# Tuning a nanobody against SUS1

The target is transcription and mRNA export factor SUS1 from Pichiaceae.

Target sequence: MSDLYEKIQGELVSSGKYKEIYNLLETELRNSGWYDNFLNLTIDTVEGTPDSDLQFGKLVNMLQDKGIESVPDEVKVKVLQKIAQFLDDVVE

Starting nanobody, numbered sequentially along the chain: QVQLQESGGGLVQAGGSLRLSCAKSGRIALTLIMGWFRQAPGKEREFVAAIMMSSGITNYADSVKGRFTILRDKGMNTAYLQMNSLEPEDTAVYYCAALVLDILANSMDLFWGQGTQVTVSS

Predicted structure:
């Protein structure tokens, strides 16, 4: 498990493919509305509450409570599929 | 595993300046937010500043607005805290924090550095 993770990470870094995966993830988070909701929550909190500690604390707590589950499955699948495509292209 | 390394702390006279740095290792994961917290002896850890790494949007505690500036280097997964007009009340251990999304590990977690001491003498 961690051995496989380290091998995949190593291939993505050494090949430079890491940046393509990173850009795909950002794009899909924006397209799904996840990133916009995240940004809007931050803006709404600042405009509605002058106490910045409370605003940031609420955001962090929300993300910690939901964790990876807040990311749409479609986004996770697209990113994992791209990694799999890369691995197929690299392995003869 | 993600690791955060702070640097730049030290002793400075009131009215002086310091710049803290925080660098994240474990590069495959997406850094969503980097921020700084501080803890003075006998007090709870308090928020100082944060920056959204993609957009550059910043947020500051009221106590540091106008004196501190958080900056980012997207390519280096690094955040900086420029601290100006330092006061003895700013004396604390400053901790870097990062919210990190790792699709390959299927995780989203908040990571903390070990902290760097800032001491402001009167």
């Amino acid at each position: 498990m961690s051995d496989l993770y380290e091998k995949i990470q190593g291939e993505l870094v050494s090949s430079g493919k890491y940046k393509e995966i990173y850009n795909l993830l950002e794009t899909e988070l924006r397209n799904s509305g996840w990133y916009d909701n995240f940004l809007n929550l931050t803006i709404d909190t600042v405009e509605g509450t002058p106490d910045s500690d409370l605003q940031f604390g609420k955001l962090v707590n929300m993300l910690q409570d939901k964790g990876i589950e807040s990311v749409p499955d479609e986004v996770k699948v697209k990113v994992l599929q791209k990694i799999a495509q890369f691995l197929d292209d690299v392995v003869e | 595993q993600v690791q955060l390394q702070e640097s730049g702390g030290g002793l400075v006279q009131a009215g002086g300046s310091l710049r803290l740095s925080c660098a994240k290792s474990g590069r495959i994961a997406l850094t969503l937010i980097m921020g700084w917290f501080r803890q003075a002896p006998g007090k709870e850890r308090e928020f100082v500043a944060a920056i959204m790494m993609s957009s550059g949007i910043t947020n500051y505690a009221d106590s540091v607005k106008g004196r501190f500036t958080i900056l980012r280097d997207k390519g280096m997964n690094t955040a900086y805290l420029q601290m100006n007009s330092l006061e003895p009340e700013d004396t604390a251990v400053y901790y870097c924090a990062a919210l990190v999304l790792d699709i390959l590990a299927n995780s989203m977690d908040l990571f903390w550095g070990q902290g760097t001491q800032v001491t402001v003498s009167s």

All structures and effects on binding described here are computed, not measured, and reflect a prediction model's assessment of the interface.

## 1. What does p.Ile103Thr do in CDR3?

Predicted affinity falls, so the starting design remains the reference. Binder Ile103 rests against target Leu25, Val79 and Leu80, and with threonine the complex cannot be modelled confidently. Threonine is shorter and carries a hydroxyl group, probably a poor match for this hydrophobic patch.

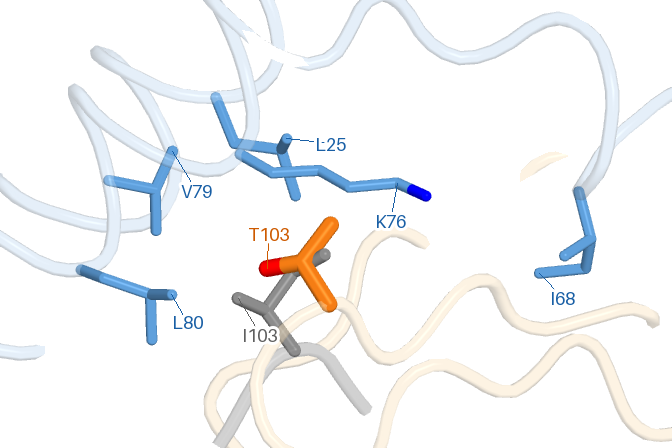
The p.Ile103Thr site with target Leu25, Ile68, Lys76, Val79 and Leu80; close-ups show the old side chain in gray, the new in orange and target residues in blue. Here and below, any dashes link polar atoms that lie close in one sampled model; the text goes by what most predictions agree on, which may be fewer bonds.

## 2. How does p.Leu99Gly fare in CDR3?

The candidate ranks worse and is dropped. Binder Leu99 touches target Leu63, whereas the glycine version has no dependable placement. Removing the side chain gives up a hydrophobic contact and loosens the backbone, and either could contribute.

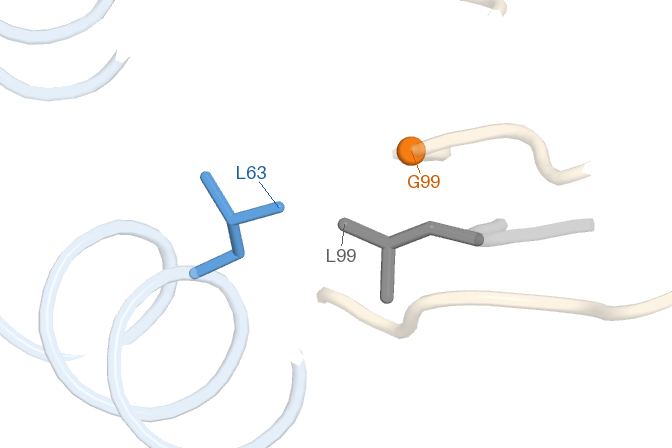
The p.Leu99Gly site beside target Leu63.

## 3. What follows from p.Leu30Glu + p.Asp102Ser?

The pair lowers predicted affinity, and the reference stands. In CDR1, Leu30 lies against target Tyr22, Leu25 and Glu26, while Asp102 in CDR3 hydrogen-bonds to target Tyr5. No reliable arrangement emerges for the candidate. Glutamate might repel target Glu26, and serine might be too short to keep the hydrogen bond, but the effects cannot be separated.

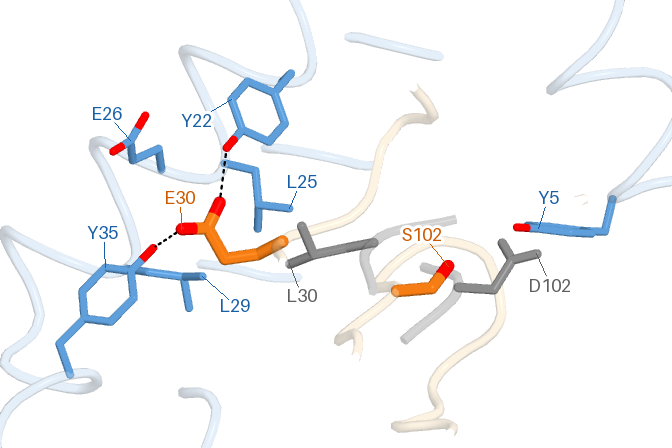
The p.Leu30Glu + p.Asp102Ser sites with target Tyr5, Tyr22, Leu25, Glu26, Leu29 and Tyr35.

## 4. How does p.Arg27Asn + p.Ser107Thr compare?

It ranks about level with the reference and is not adopted. In CDR1, Asn27 keeps arginine's backbone hydrogen bond to target Tyr18 and adds contact with target Gln9. Position 107 in CDR3 only grazes target Ile68, whether as serine or threonine. Such similar contacts are consistent with the unchanged ranking.

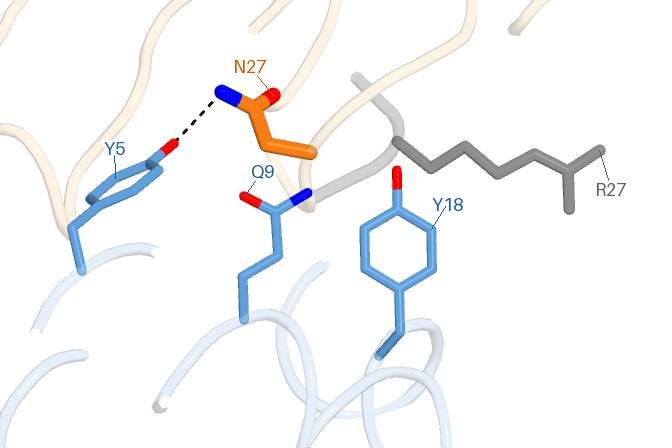
The p.Arg27Asn site with target Tyr5, Gln9 and Tyr18.

## 5. What happens with p.Asp102Ala + p.Leu110Val in CDR3?

Predicted affinity falls, and neither mutation is kept. The reference uses Asp102 to hydrogen-bond to target Tyr5 and Leu110 to contact target Val60. The candidate's position on SUS1 is uncertain. Alanine's side chain cannot form a hydrogen bond, a plausible cost, although the shorter valine may also play a part.

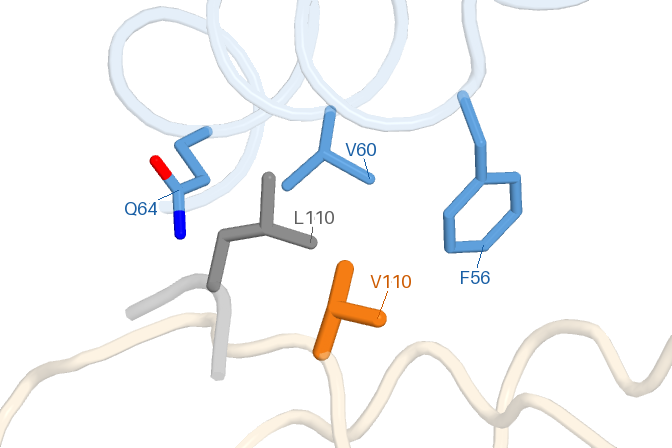
The p.Leu110Val site with target Phe56, Val60 and Gln64.

## 6. Where does p.Ile33Gly + p.Ser107Asp rank?

It ranks worse, leaving the reference in place. Ile33 in CDR1 meets the rings of target Phe38 and Phe56, while Ser107 in CDR3 hardly reaches target Ile68. The model cannot settle on a complex for this candidate. Lost hydrophobic contact is one possible cause, and a new charge near a nonpolar residue is another.

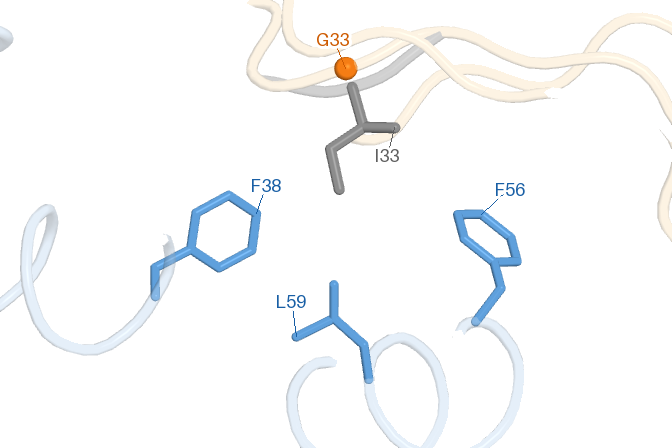
The p.Ile33Gly variant laid onto the earlier design's pose, with target Phe38, Phe56 and Leu59.

## 7. What is the effect of p.Ser55Arg + p.Asn106Ala?

Predicted affinity drops, and the pair is set aside. Ser55 in CDR2 just brushes target Leu39, and Asn106 in CDR3 leans on target Ile68. The new contacts are too uncertain to read. A bulky, charged arginine may fit badly at the rim, or alanine may give up useful contact.

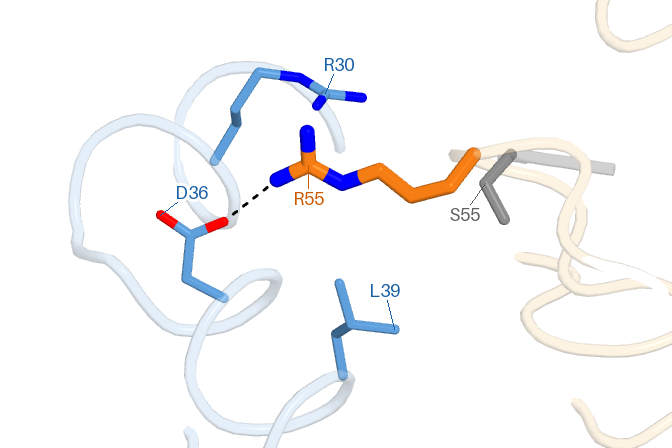
The p.Ser55Arg site with target Arg30, Asp36 and Leu39.

## 8. What does p.Ser54Gln do in CDR2?

Predicted affinity rises, making this candidate the reference. Binder Ser54 hydrogen-bonds to target Glu26 and Arg30 and touches target Tyr35. Glutamine keeps only the tyrosine contact. Elsewhere, binder Arg27 gains contact with target Val13 and Tyr18, and binder Ile33 with target Leu59, while binder Met52 leaves target Leu39.

The local contacts do not explain the gain. The longer side chain may favor a slightly different seating of the loops.

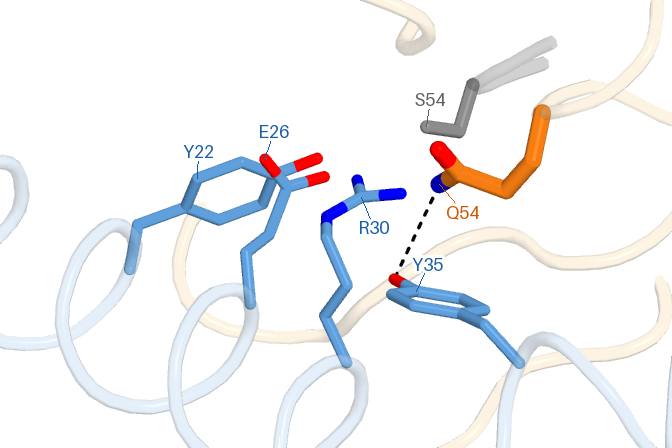
The p.Ser54Gln site with target Tyr22, Glu26, Arg30 and Tyr35.

## 9. How does p.Arg27His + p.Leu110Gly fare?

It ranks better, and both mutations join the reference. In CDR1, histidine trades arginine's contacts with target Val13 and Tyr18 for one with target Gln9. In CDR3, Leu110 sits against target Val60, whereas glycine only skims that residue and target Phe56.

Binder Thr31 gains a backbone hydrogen bond to target Tyr22 and binder Met52 regains target Leu39, though binder Ile33 loses target Phe56 and Leu59. Smaller residues may let the loops settle differently, but this pair does not show which mutation matters.

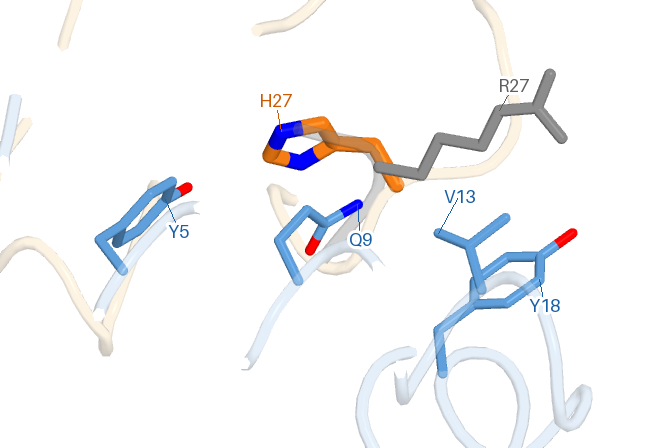
The p.Arg27His site with target Tyr5, Gln9, Val13 and Tyr18.

## 10. What follows from p.Leu30Met + p.Met108Gly?

The pair raises predicted affinity and is carried forward. In CDR1, Met30 keeps leucine's contacts with target Tyr22, Leu25 and Glu26, but not Tyr35. In CDR3, Gly108 sheds methionine's packing against target Trp34, Phe38, Leu63, Gln64 and Gly67, yet retains the backbone hydrogen bond to Gln64.

Binder Leu32 now reaches target Leu63, and framework Phe37 meets target Ser52 and Asp53. Less bulk at 108 may let other binder residues approach, while flexible Met30 preserves a nonpolar contact. Neither mutation can be credited alone.

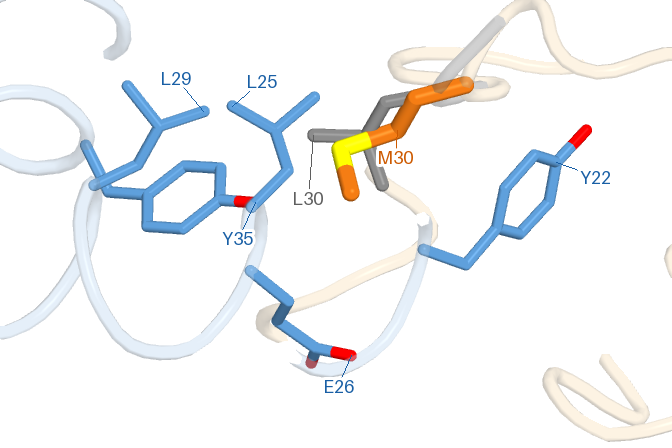
The p.Leu30Met site with target Tyr22, Leu25, Glu26, Leu29 and Tyr35.

## 11. Where does p.Met53Arg + p.Leu99Phe rank?

It ranks far worse, so the reference holds. Met53 in CDR2 has no lasting partner, and its arginine replacement forms a salt bridge with target Glu26. In CDR3, Leu99 nestles among target Phe38, Leu59, Val60 and Leu63, and phenylalanine exchanges the Leu59 contact for target Gln64.

The contacts just gained by binder Leu32 and Phe37 disappear. The rigid ring may wedge the surfaces apart, outweighing any benefit from the salt bridge.

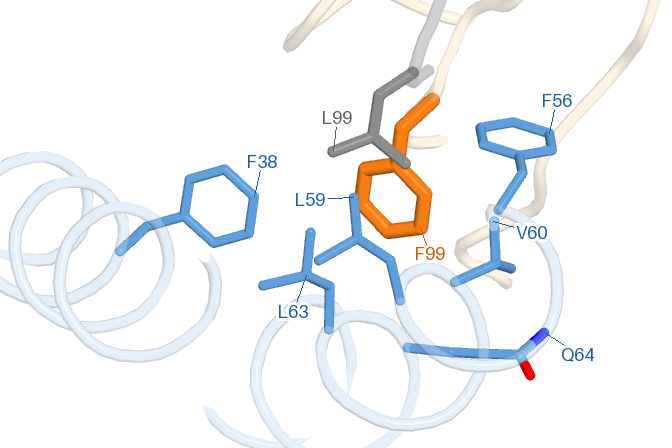
The p.Leu99Phe site with target Phe38, Phe56, Leu59, Val60, Leu63 and Gln64.

## 12. What happens with p.Gly26Tyr + p.Ile103Phe?

Predicted affinity falls steeply, and both are discarded. Gly26 in CDR1 lies at the fringe of target Val13 and Tyr18, while Ile103 in CDR3 fits against target Leu25, Lys76 and Val79. The candidate yields no trustworthy complex. Either ring could crowd its surroundings, and replacing glycine may also strain the backbone.

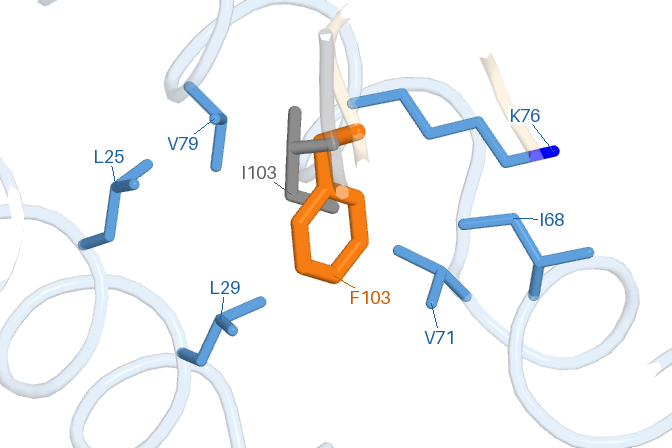
The p.Ile103Phe site with target Leu25, Leu29, Ile68, Val71, Lys76 and Val79.

## 13. How does p.Asp102Leu + p.Asn106Leu compare?

This CDR3 pair ranks far worse and is not kept. In the reference, Asp102 hydrogen-bonds to target Tyr5, and Asn106 to target Lys76. The double mutant cannot be placed with confidence. Leucine's side chain can make neither bond, which suggests that at least one of these positions needs a polar group.

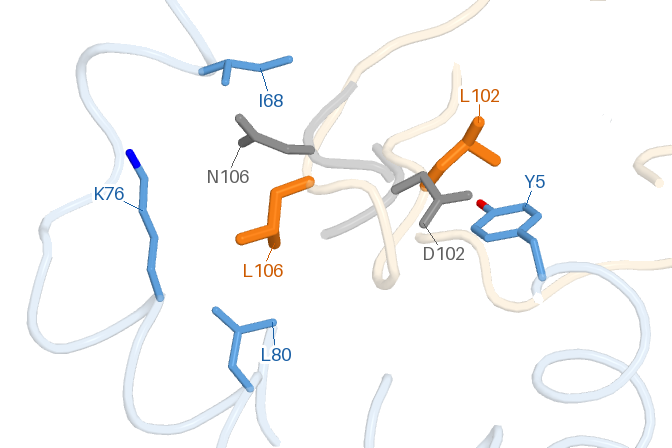
The p.Asp102Leu + p.Asn106Leu sites with target Tyr5, Ile68, Lys76 and Leu80.

## 14. What is the effect of p.Met53Arg + p.Ala98Phe?

Predicted affinity rises, and this candidate becomes the reference. In CDR2, arginine replaces an unengaged methionine, forming a salt bridge with target Glu26 and a hydrogen bond to target Tyr35. Position 98 in CDR3 only grazes target Phe56, before and after. Framework Met76 gains target Tyr22 and binder Leu104 gains target Ile83, while binder Met30 loses target Glu26.

Candidate 11 puts the same arginine into the same reference, so the contrast points to Phe99 as its likely liability. Charge pairing plausibly helps here, though Phe98 may contribute indirectly.

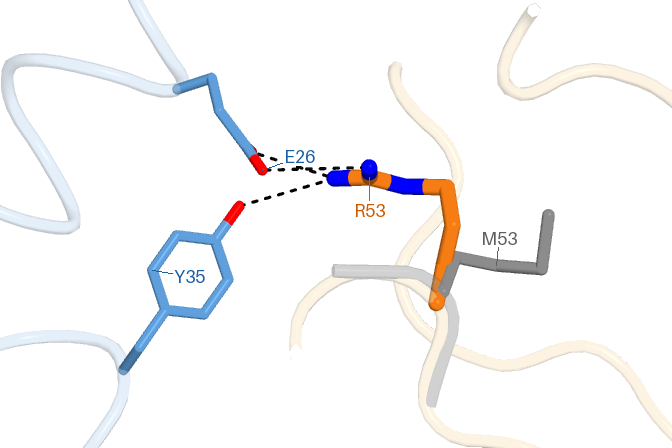
The p.Met53Arg site with target Glu26 and Tyr35.

## 15. What does p.His27Arg do in CDR1?

Restoring arginine lowers predicted affinity, so histidine stays. Binder His27 contacts target Gln9 and makes a backbone hydrogen bond to target Tyr22, whereas arginine lies against target Tyr5. Framework Lys24 also loses its hydrogen bond to Tyr22, and binder Ile28 moves from target Ile21 to Tyr22.

This single mutation shows that histidine is preferred in this background, perhaps because its compact ring supports the hydrogen bonds around target Tyr22.

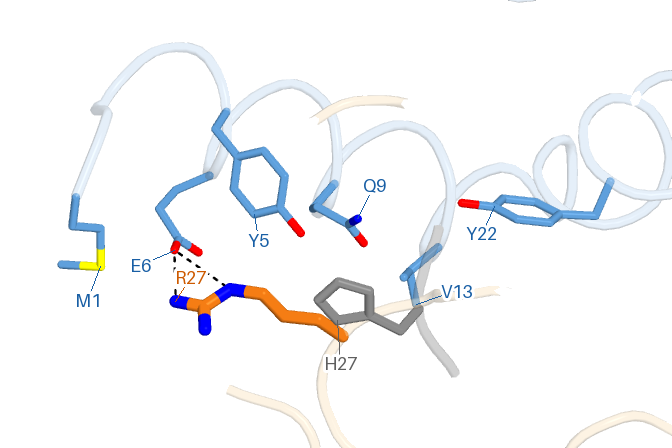
The p.His27Arg site with target Met1, Tyr5, Glu6, Gln9, Val13 and Tyr22.

## 16. How does p.Asp102Gln + p.Phe111Leu fare in CDR3?

It ranks far worse, and the reference is unchanged. Binder Gln102 loses aspartate's hydrogen bond and contact with target Tyr5, merely brushing target Gln9. Binder Leu111 loses phenylalanine's faint touch on target Phe56. The nanobody shifts, breaking hydrogen bonds from its Lys24 and His27 to target Tyr22 and from its Ile28 to target Gln9.

Asp102 may help hold the binder in register. Serine, alanine, leucine and glutamine there all accompany losses, though always alongside a second mutation.

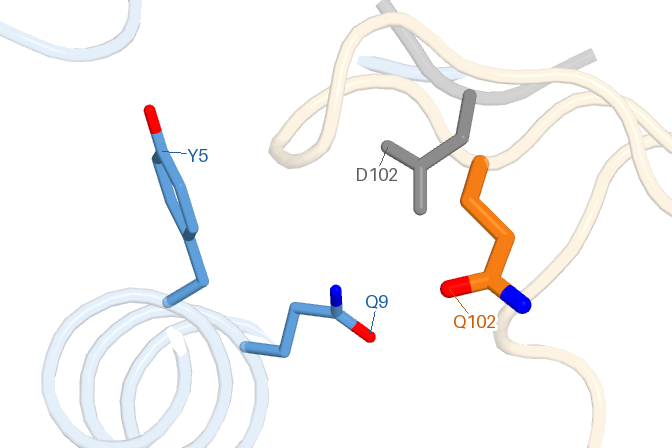
The p.Asp102Gln site with target Tyr5 and Gln9.

## 17. What follows from p.Leu32Val in CDR1?

Predicted affinity falls, and leucine is retained. Both side chains touch target Trp34, Phe38 and Leu63, so these partners alone do not explain the result. Nearby, binder Leu99 trades target Phe38 for Phe56, and binder Leu101 picks up target Trp34 and Ile68. The shorter valine may fill the space less snugly, causing its neighbors to rearrange.

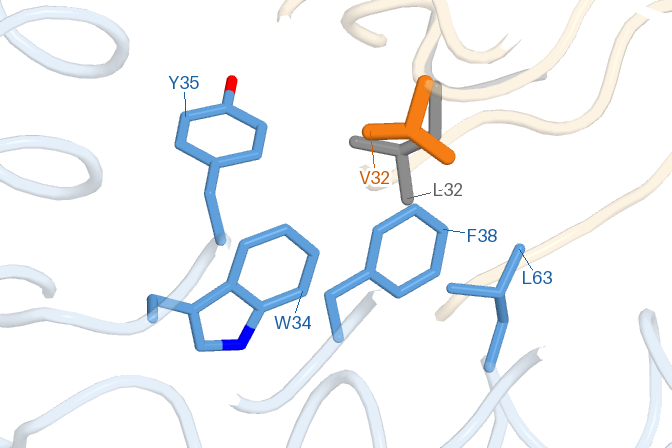
The p.Leu32Val site with target Trp34, Tyr35, Phe38 and Leu63.

## 18. Where does p.Phe98Trp + p.Leu99Ser rank?

This CDR3 pair ranks far worse and is dropped. Binder Phe98 scarcely meets target Phe56, but binder Leu99 engages target Phe38, Leu59, Val60 and Leu63. No convincing complex is predicted after the change. A small, polar serine probably leaves that hydrophobic patch unfilled, and the larger tryptophan may add strain.

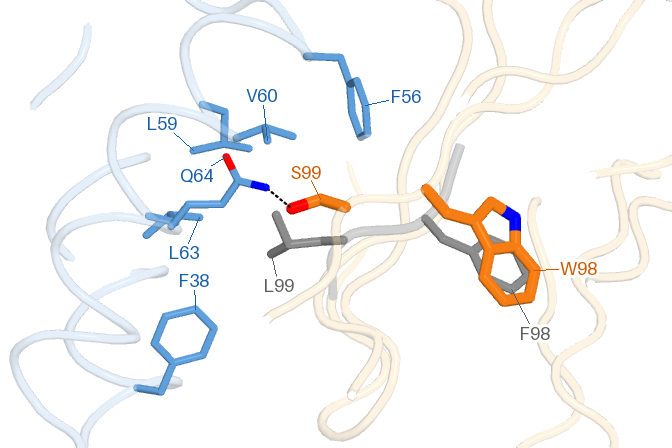
The p.Phe98Trp + p.Leu99Ser sites with target Phe38, Phe56, Leu59, Val60, Leu63 and Gln64.

## The resulting design

Candidate 14 is the best overall and ranks far better than the starting nanobody, with a confidently predicted interface. It carries p.Arg27His + p.Leu30Met + p.Met53Arg + p.Ser54Gln + p.Ala98Phe + p.Met108Gly + p.Leu110Gly.

Final sequence: QVQLQESGGGLVQAGGSLRLSCAKSGHIAMTLIMGWFRQAPGKEREFVAAIMRQSGITNYADSVKGRFTILRDKGMNTAYLQMNSLEPEDTAVYYCAFLVLDILANSGDGFWGQGTQVTVSS

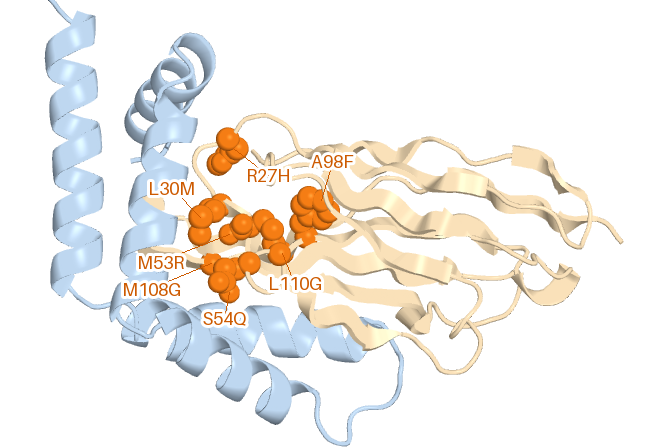
The final complex, with the target in pale blue, the binder in pale orange and side chains that differ from the start as orange spheres.

## What SUS1 wants from a binder

The predictions favor medium-sized aliphatic side chains against the target's helices. Binder Leu32 meets target Trp34, Phe38 and Leu63; binder Leu99 meets target Phe38, Leu59, Val60 and Leu63; and binder Ile103 meets target Leu25 and Val79. A smaller residue at any one of these lowers predicted affinity. Binder position 30 also appears to suit a nonpolar residue, either leucine or methionine.

Around this core, the predictions favor binder His27 beside target Gln9 and Tyr22, and binder Gln54 against target Tyr35, each supported by a single mutation. Paired mutations give less direct support to binder Asp102, Asn106 and Arg53, which bond to target Tyr5, Lys76 and Glu26, respectively. Glycine is accommodated at binder positions 108 and 110, so not every contacting side chain needs preserving.

The binder changes to avoid, by these predictions, are shrinking the aliphatic core or making it polar and, less certainly, placing phenylalanine at 99 or 103, putting an acid at 30, or replacing Ile33 or Asp102.